# Designing a minibinder against a Kocuria transposase zinc-finger protein

Target sequence: MSHAICAPACALFDLPDVHVLAVERGPGSFTLVVETVPSLVGCPGCGVLATGHGRRKVLLHDLPCAGVPVRVVWRKRVHRCQEDTCEVTTFSQIHQLAAPRGKLTTRAISWAVTQLRSHDIAVSALADMLAGRLEHRLARRRPGH

Starting binder sequence: QLKISKEEYIKIGKDAEEVFKKNGKIEKKGKLDVLTAEIDGVKLELYFSKKSKKSLEEKIKNFSEKMFEKLKEIIKNQ

Predicted complex (target, then binder):
């Protein structure tokens, strides 16, 4: 039995400290469930070693594999500062996988930029490669607000 | 959840400040820089924060002091 590594997962192995927990084939997409490799993390406010405070799921779009959209479910670690006088109480891990509040992995953004600059691909075609729904969004003007 | 063995705490508690200062590497993780180091396969990270009033050197010291405190607890409980 393989480590549940398929073509989309091989692209993830270009990022350090990422562990693929599951690979799921769905209708028209792949889904990767990932965590980063554990680490000891100091509080960003005071530096004091933080403790674990659970996970939250973050849904991301990654670059497509063989024309198939790839979704990533990141079990993102949350930490708690152990210093009672610190302004920081909890904080989420930071990782190259994606920016805070981002909808795309960092590498999917980089890949998309390369596609636009190097291959003269229409934005709608690019969106279909990544997510399959951006065509409706691109067909409308800027939102009314 | 990250679990650290007693042996790992002992090693890290003794060495963390030195390892960060001598072997620490600054890596970009998104828009933020992270000071990283490693001791015997255990990764250590300190996140940079523009809002923090504490220097990086002060944060390293605070990290190391907490690790040493945990080491003393481990030894005491044996």
């Amino acid at each position: 039995m393989s480590h549940a590594i398929c073509a989309p997962a091989c692209a993830l192995f270009d990022l350090p400290d990422v562990h693929v927990l599951a690979v799921e084939r769905g209708p028209g997409s792949f889904t990767l469930v990932v965590e980063t490799v554990p680490s000891l993390v100091g509080c960003p406010g005071c530096g004091v070693l933080a403790t674990g405070h659970g996970r939250r799921k973050v849904l991301l779009h990654d670059l497509p594999c063989a024309g198939v959209p790839v979704r990533v479910v990141w079990r993102k670690r949350v930490h708690r500062c152990q210093e009672d006088t610190c302004e920081v109480t909890t904080f989420s891990q930071i990782h190259q996988l994606a920016a805070p509040r981002g909808k795309l992995t960092t590498r999917a953004i980089s890949w998309a930029v390369t596609q636009l600059r190097s291959h003269d691909i229409a934005v709608s075609a690019l969106a279909d490669m990544l997510a399959g729904r951006l065509e409706h969004r691109l067909a409308r003007r800027r939102p009314g607000h | 959840q990250l679990k650290i063995s007693k042996e790992e705490y002992i090693k890290i508690g003794k060495d963390a400040e030195e390892v960060f200062k001598k072997n620490g590497k600054i890596e970009k993780k998104g828009k933020l820089d992270v000071l990283t180091a490693e001791i015997d396969g255990v990764k250590l990270e300190l996140y940079f924060s523009k809002k923090s009033k504490k220097s990086l050197e002060e944060k390293i010291k605070n990290f190391s002091e907490k690790m040493f405190e945990k080491l003393k607890e481990i030894i005491k409980n044996q």

The target is a transposase IS204/IS1001/IS1096/IS1165 zinc-finger domain-containing protein from Kocuria, possibly just one domain of it. The binder has 78 residues. All structures and binding effects described here come from computation, not from measurement.

The site centres on the target strand L40–G42 and the following loop, C43–L49. The binder's third strand pairs with that strand through backbone hydrogen bonds from K43 and E45, while its second helix lies along the loop. Several nonpolar binder side chains surround target L40. Binder K29, L32 and Y47 cover a second patch around target I94.

Each step mutates the template, meaning the best design so far, and is compared with it. Mutations always refer to the binder.

## I26F and S52P

Together, I26F and S52P are predicted to destabilize the complex greatly, so neither is kept. Binder S52 sits in a loop, resting on target G45 and hydrogen bonding to its backbone. Proline has no hydrogen-bond donor and loses both contacts, although binder K53 gains a salt bridge to target E87. Position 26, in the first strand, has no lasting target contact before or after. The altered loop is a plausible cause, but I26F may contribute.

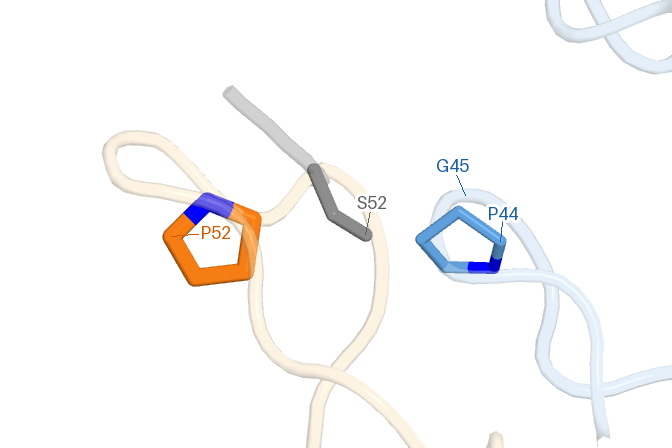
S52P beside target P44 and G45, with the old side chain in gray, the new one in orange and target residues in blue. In every panel, a dashed line is a polar contact in that particular model; the text counts only contacts that most of the models share.

## L44K and E45K

A large destabilization is predicted for L44K with E45K, and the template stands. In the binder's third strand, L44 touches target L40, while E45 hydrogen bonds to target S39 and pairs with the backbone of target L40 and G42. The mutant adopts a different pose, in which K44 only grazes target A66, G67 and V68, and K45 has no steady partner. Replacing a nonpolar contact with a charge while reversing the neighbouring charge probably makes the original pairing untenable.

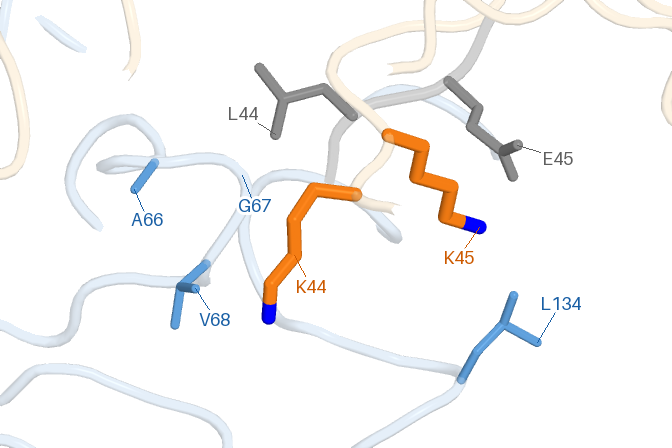
L44K and E45K, with the old binder overlaid on the new pose near target A66, G67, V68 and L134.

## N62T

N62T is predicted to destabilize the complex and is dropped. From the second helix, binder N62 hydrogen bonds to the backbone of target C46 and touches target V48. Threonine lies against target G47 and V48 without that bond. Binder L46, S49 and S52 also lose packing on the target loop, though Y47 gains contact with target P44. The cost may come from this wider loosening around a β-branched residue, which tends to suit helices poorly.

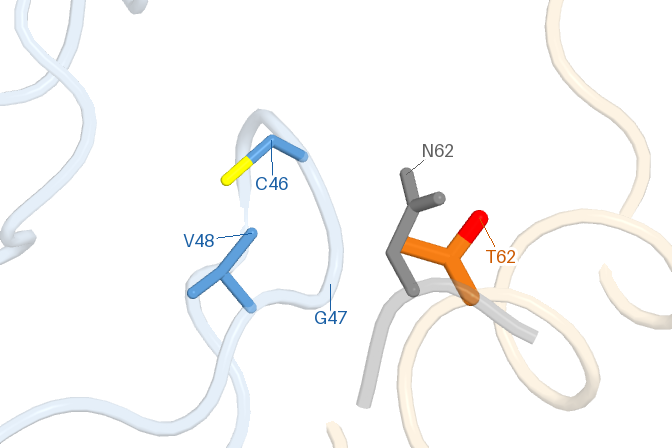
N62T next to target C46, G47 and V48.

## F63M

The prediction for F63M is a less stable complex, so phenylalanine stays. Binder F63, in the second helix, lies against target L40, G42 and L49 and shares a backbone hydrogen bond with target G47. Methionine preserves these contacts and adds target V41. However, binder I12 and M67 lose target L40, and binder K66 loses target Q82. The rigid ring may organize the surrounding packing better than a flexible chain does.

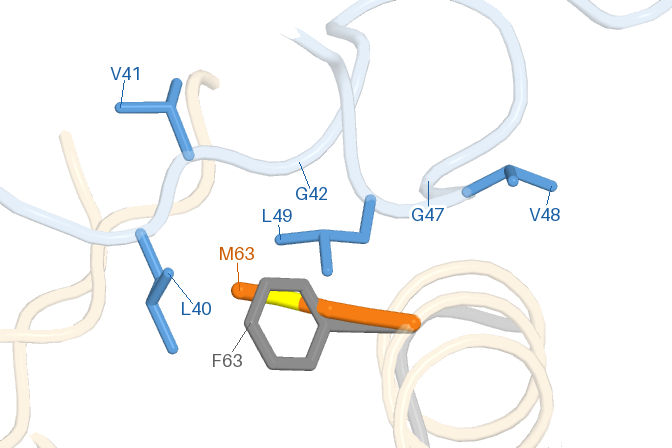
F63M among target L40, V41, G42, G47, V48 and L49.

## F63D

F63D is predicted to destabilize the complex severely and is discarded. The binder can no longer be placed reliably on the target, so its new contacts are unknown. Aspartate would put a small, charged group where the ring meets target L40 and L49, probably sacrificing nonpolar packing and burying an unpaired charge.

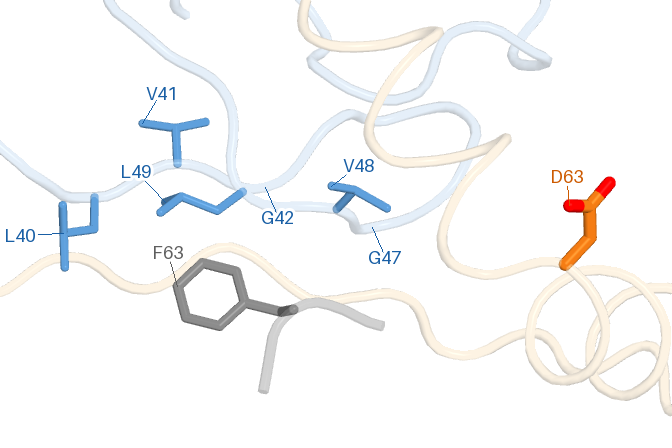
F63D overlaid on the earlier design's pose, with target L40–G42 and G47–L49.

## K54S and F63I

Combining K54S with F63I brings a large predicted destabilization, leaving the template unchanged. Binder loop residue K54 ordinarily touches target C46, and F63 lies against target L40 and L49. No dependable arrangement emerges for the mutant. Isoleucine is nonpolar, but its branched shape may fill the ring's space poorly. Its effect cannot be separated from that of shortening K54.

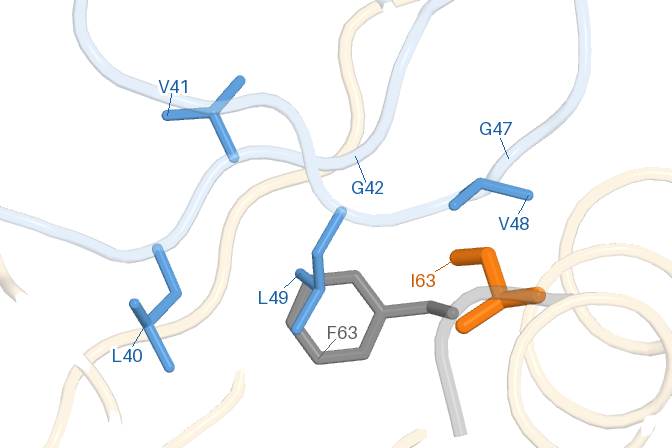
F63I shown with target L40–G42 and G47–L49.

## K43H and L44N

With K43H and L44N, the complex is predicted to be much less stable, and the pair is rejected. Histidine keeps the contact with target S39 and the backbone bond to target L40, but loses the lysine's salt bridge to target D17. Binder N44 still touches target L40, now setting a polar amide against a hydrocarbon. Binder I12 and K66 also lose target L40 and Q82, respectively. Both the missing charge pair and the poorer nonpolar match could matter.

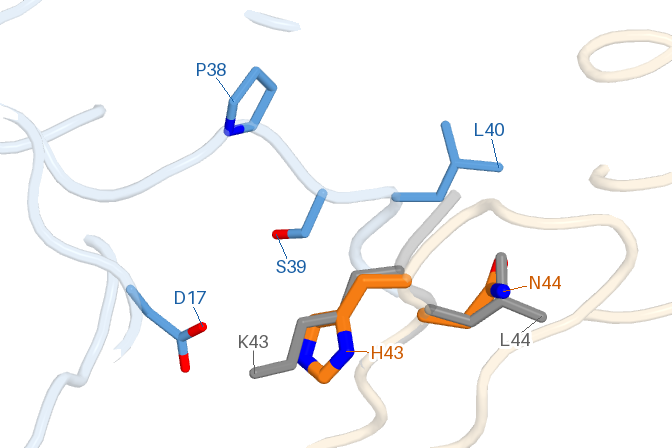
K43H and L44N alongside target D17, P38, S39 and L40.

## K59E

K59E is predicted to destabilize the complex strongly and is not kept. Binder K59, in the second helix, donates a hydrogen bond to the backbone of target P44 and rests on target C46 and G47. The mutant's placement is too uncertain to assign contacts. Glutamate cannot donate that bond, and its negative charge is probably a poor match for the loop's carbonyl oxygens.

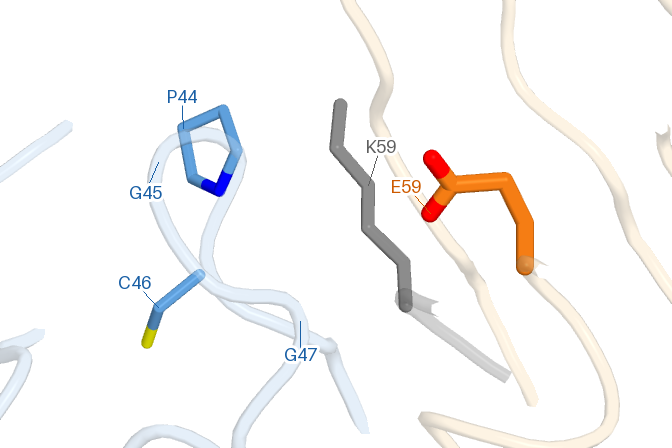
K59E with target loop residues P44, G45, C46 and G47.

## K59H

K59H is predicted to stabilize the complex, and this design becomes the template. Histidine retains packing on target C46 and G47, adds target G45, and hydrogen bonds to the target backbone at G47 instead of P44. Elsewhere, binder Y47 gains target P44, while binder K29 and S52 lose packing on target H95 and G45, respectively. A compact ring able to hydrogen bond seems to suit this loop, where glycines leave the backbone accessible.

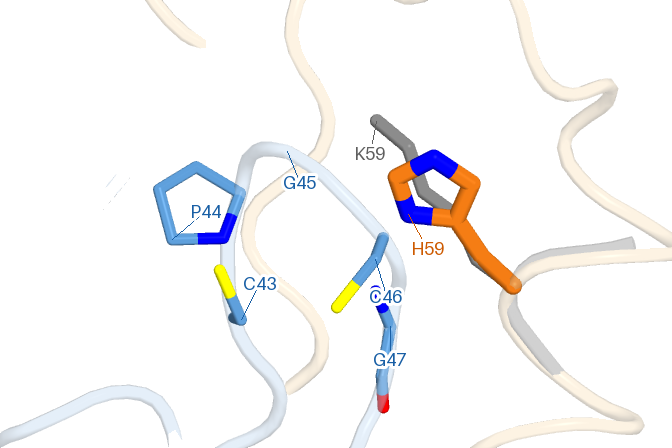
K59H with target loop residues C43 through G47.

## K29F and V34I

K29F and V34I together are predicted to stabilize the complex, and both join H59 in the template. In the first strand, binder K29 touches only target I94, whereas phenylalanine extends across target I94, H95 and Q96. In the second strand, isoleucine reaches target I94, which the shorter valine does not steadily contact. Binder Y47 also gains a backbone hydrogen bond with target G42. Fuller nonpolar cover of target I94 is a likely explanation, though neither mutation can be credited alone.

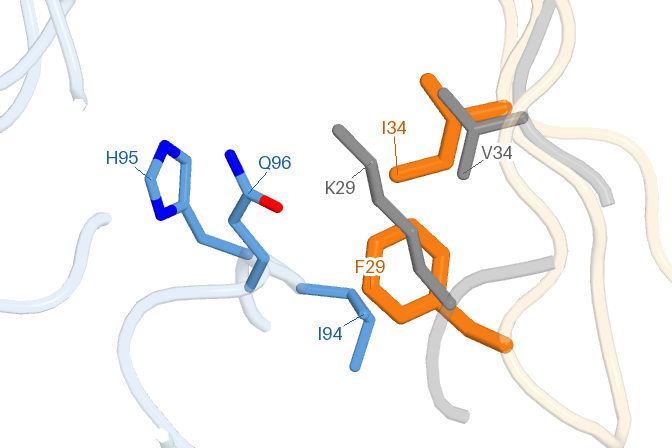
K29F and V34I near target I94, H95 and Q96.

## F68I

F68I leaves predicted stability essentially unchanged, so the template keeps F68. Neither residue at this second-helix position makes a persistent target contact, which is consistent with a neutral exchange of nonpolar side chains.

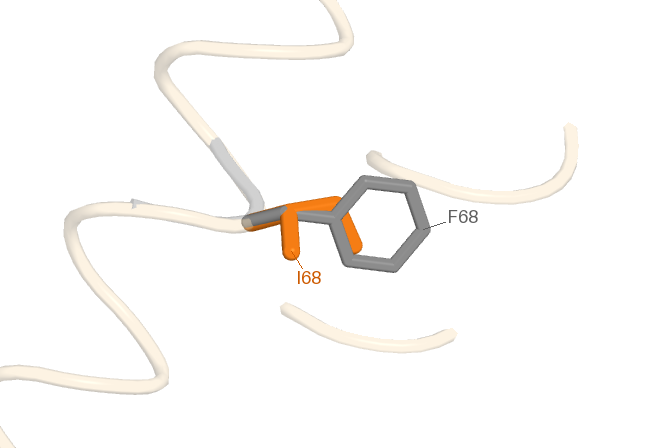
F68I, with no target residue close enough to be drawn.

## K43S and F48M

The pair K43S and F48M is predicted to destabilize the complex and is set aside. Serine retains the contacts with target S39 and L40 but cannot form the salt bridge to target D17. Further along the third strand, binder F48 only brushes target P44, and methionine has no steady contact. Hydrogen bonds from binder Y47 to target G42 and from binder K70 to target Q82 also disappear. The lost salt bridge may contribute, as may altered packing around position 48.

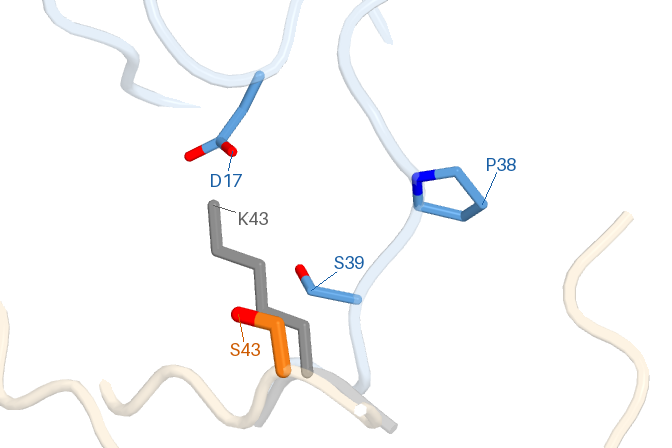
K43S beside target D17, P38 and S39.

## I26L

No appreciable change in stability is predicted for I26L, and it is not adopted. Isoleucine and leucine are similar in size and chemistry, and neither engages the target steadily from this spot in the first strand.

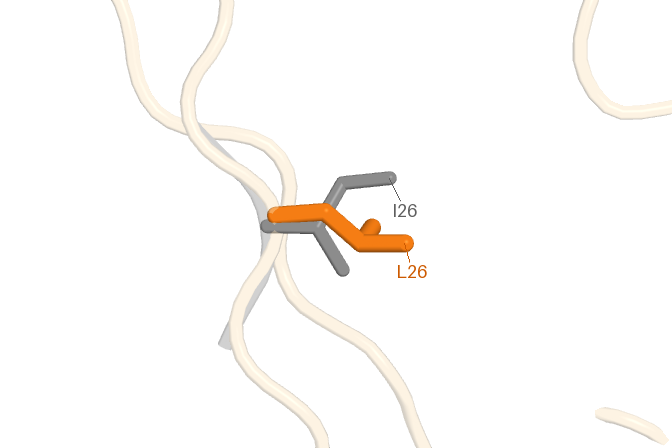
I26L, with no target residue near enough to appear.

## I4L

I4L is predicted to be about neutral, so I4 remains. This loop position near the binder's N-terminus touches target L40 with either side chain. The contact appears to tolerate a change in branching.

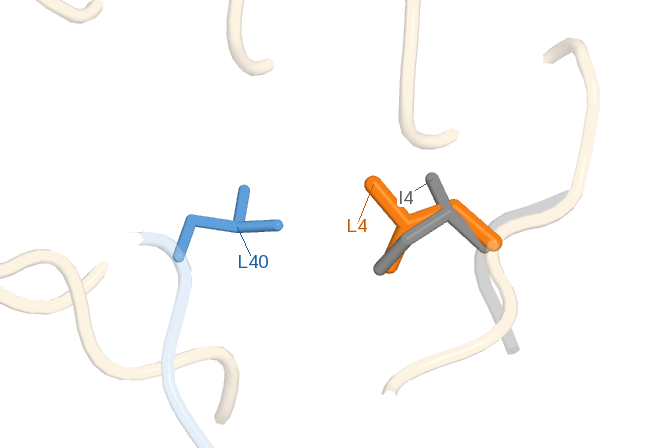
I4L next to target L40.

## L2V and N62Y

Predicted stability stays about level with L2V and N62Y, and neither is carried forward. In the binder's N-terminal loop, valine covers target P38, S39 and L40 as leucine does. Tyrosine gives up the hydrogen bond to target C46 and only skims target C46–V48. Binder I4 and L46 lose target L40 and G47, respectively. The contacts do not explain why these losses cost so little, but the result suggests that the N62 hydrogen bond is not essential.

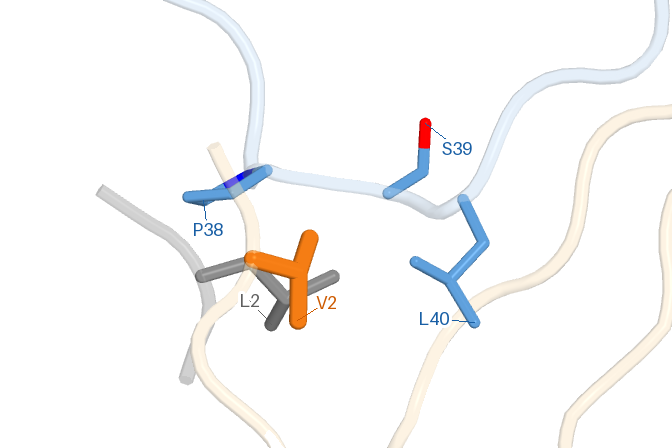
L2V alongside target P38, S39 and L40.

## K43F and L44F

K43F with L44F is predicted to destabilize the complex sharply, and the template is retained. Binder F43 lies on target V37 and S39 and keeps its backbone bond, but the salt bridge to target D17 is gone. Binder F44 still touches target L40, while I4 no longer does. Binder Y47 loses its backbone bond with target G42, and binder S49 its packing on target P44. Besides removing a charge pair, the two bulky rings may disturb how the strand sits.

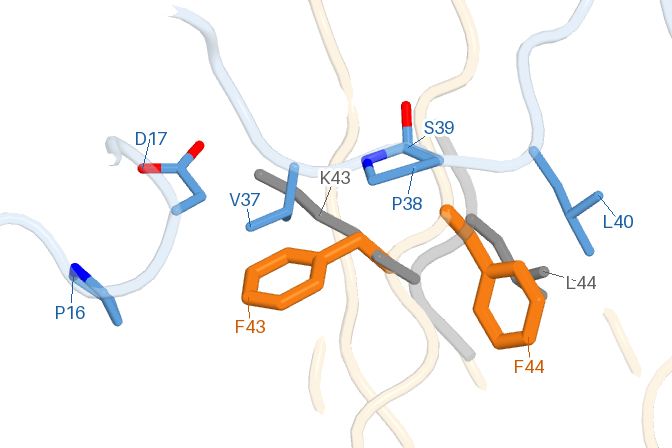
K43F and L44F with target P16, D17 and V37–L40.

## F29H and L46M

F29H and L46M together are predicted neither to stabilize nor to destabilize the complex appreciably, so the template stands. Histidine keeps target I94 but loses target H95 and Q96. In the third strand, methionine touches target G42 and G47 as leucine does, and binder F63 gains target V41. The lost contacts may be minor, or the two mutations may offset each other.

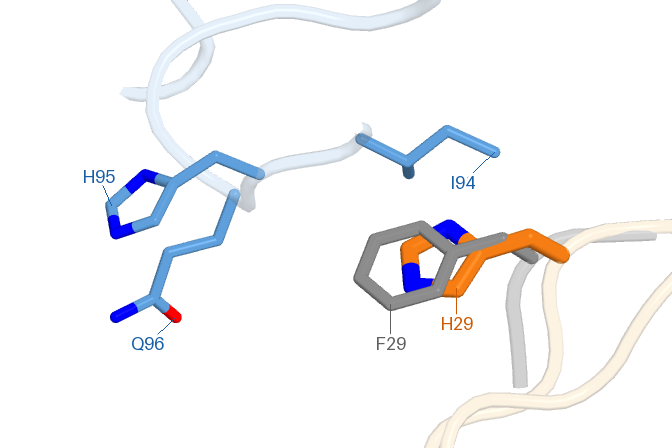
F29H near target I94, H95 and Q96.

## V42I

V42I makes little difference to predicted stability and is not kept. Both side chains reach target L40 from the binder's third strand. The extra carbon seems to fit without finding a new partner.

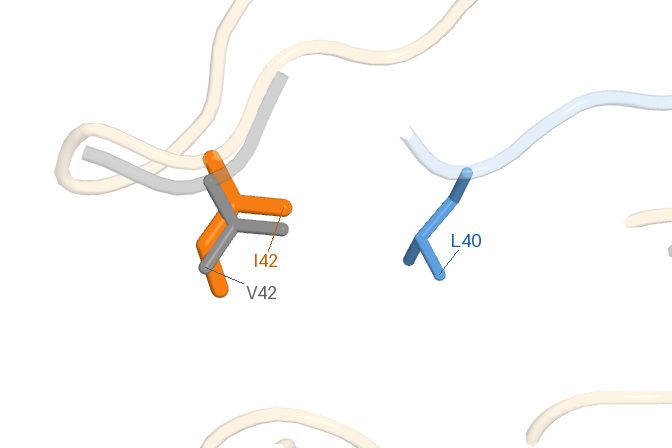
V42I beside target L40.

## The design with K29F, V34I and K59H

The best design overall carries K29F, V34I and K59H. It is predicted to form a far more stable complex than the starting binder, with a confidently modelled interface.

Final binder sequence: QLKISKEEYIKIGKDAEEVFKKNGKIEKFGKLDILTAEIDGVKLELYFSKKSKKSLEEHIKNFSEKMFEKLKEIIKNQ

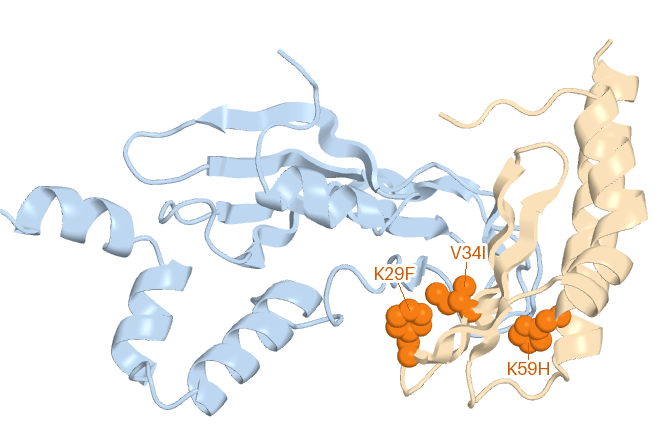
The final complex, with the target in pale blue, the binder in pale orange and the side chains from K29F, V34I and K59H as orange spheres.

## What this target wants from a binder

The predictions favor a binder strand paired with target L40–G42, with nonpolar side chains enclosing target L40. Aromatic F63 is preferred there, since even methionine is destabilizing in the model. Leucine at binder 44 and a lysine at 43 that reaches target D17 also look worth keeping, although every replacement comes with a second mutation. Binder positions 2, 4 and 42 appear to accept modest aliphatic swaps.

Along the target's C43–L49 loop, the predictions favor side chains that lie close and hydrogen bond to the backbone, most clearly histidine at binder 59. Around target I94, they favor nonpolar cover from binder F29 and I34 together, alongside L32 and Y47.

The predictions argue against acidic residues at binder 59 or 63, and against threonine at 62. On the less direct evidence of paired mutations, they also disfavor polar or bulky replacements for binder L44, charge reversal at E45, loss of the K43 salt bridge and proline at 52.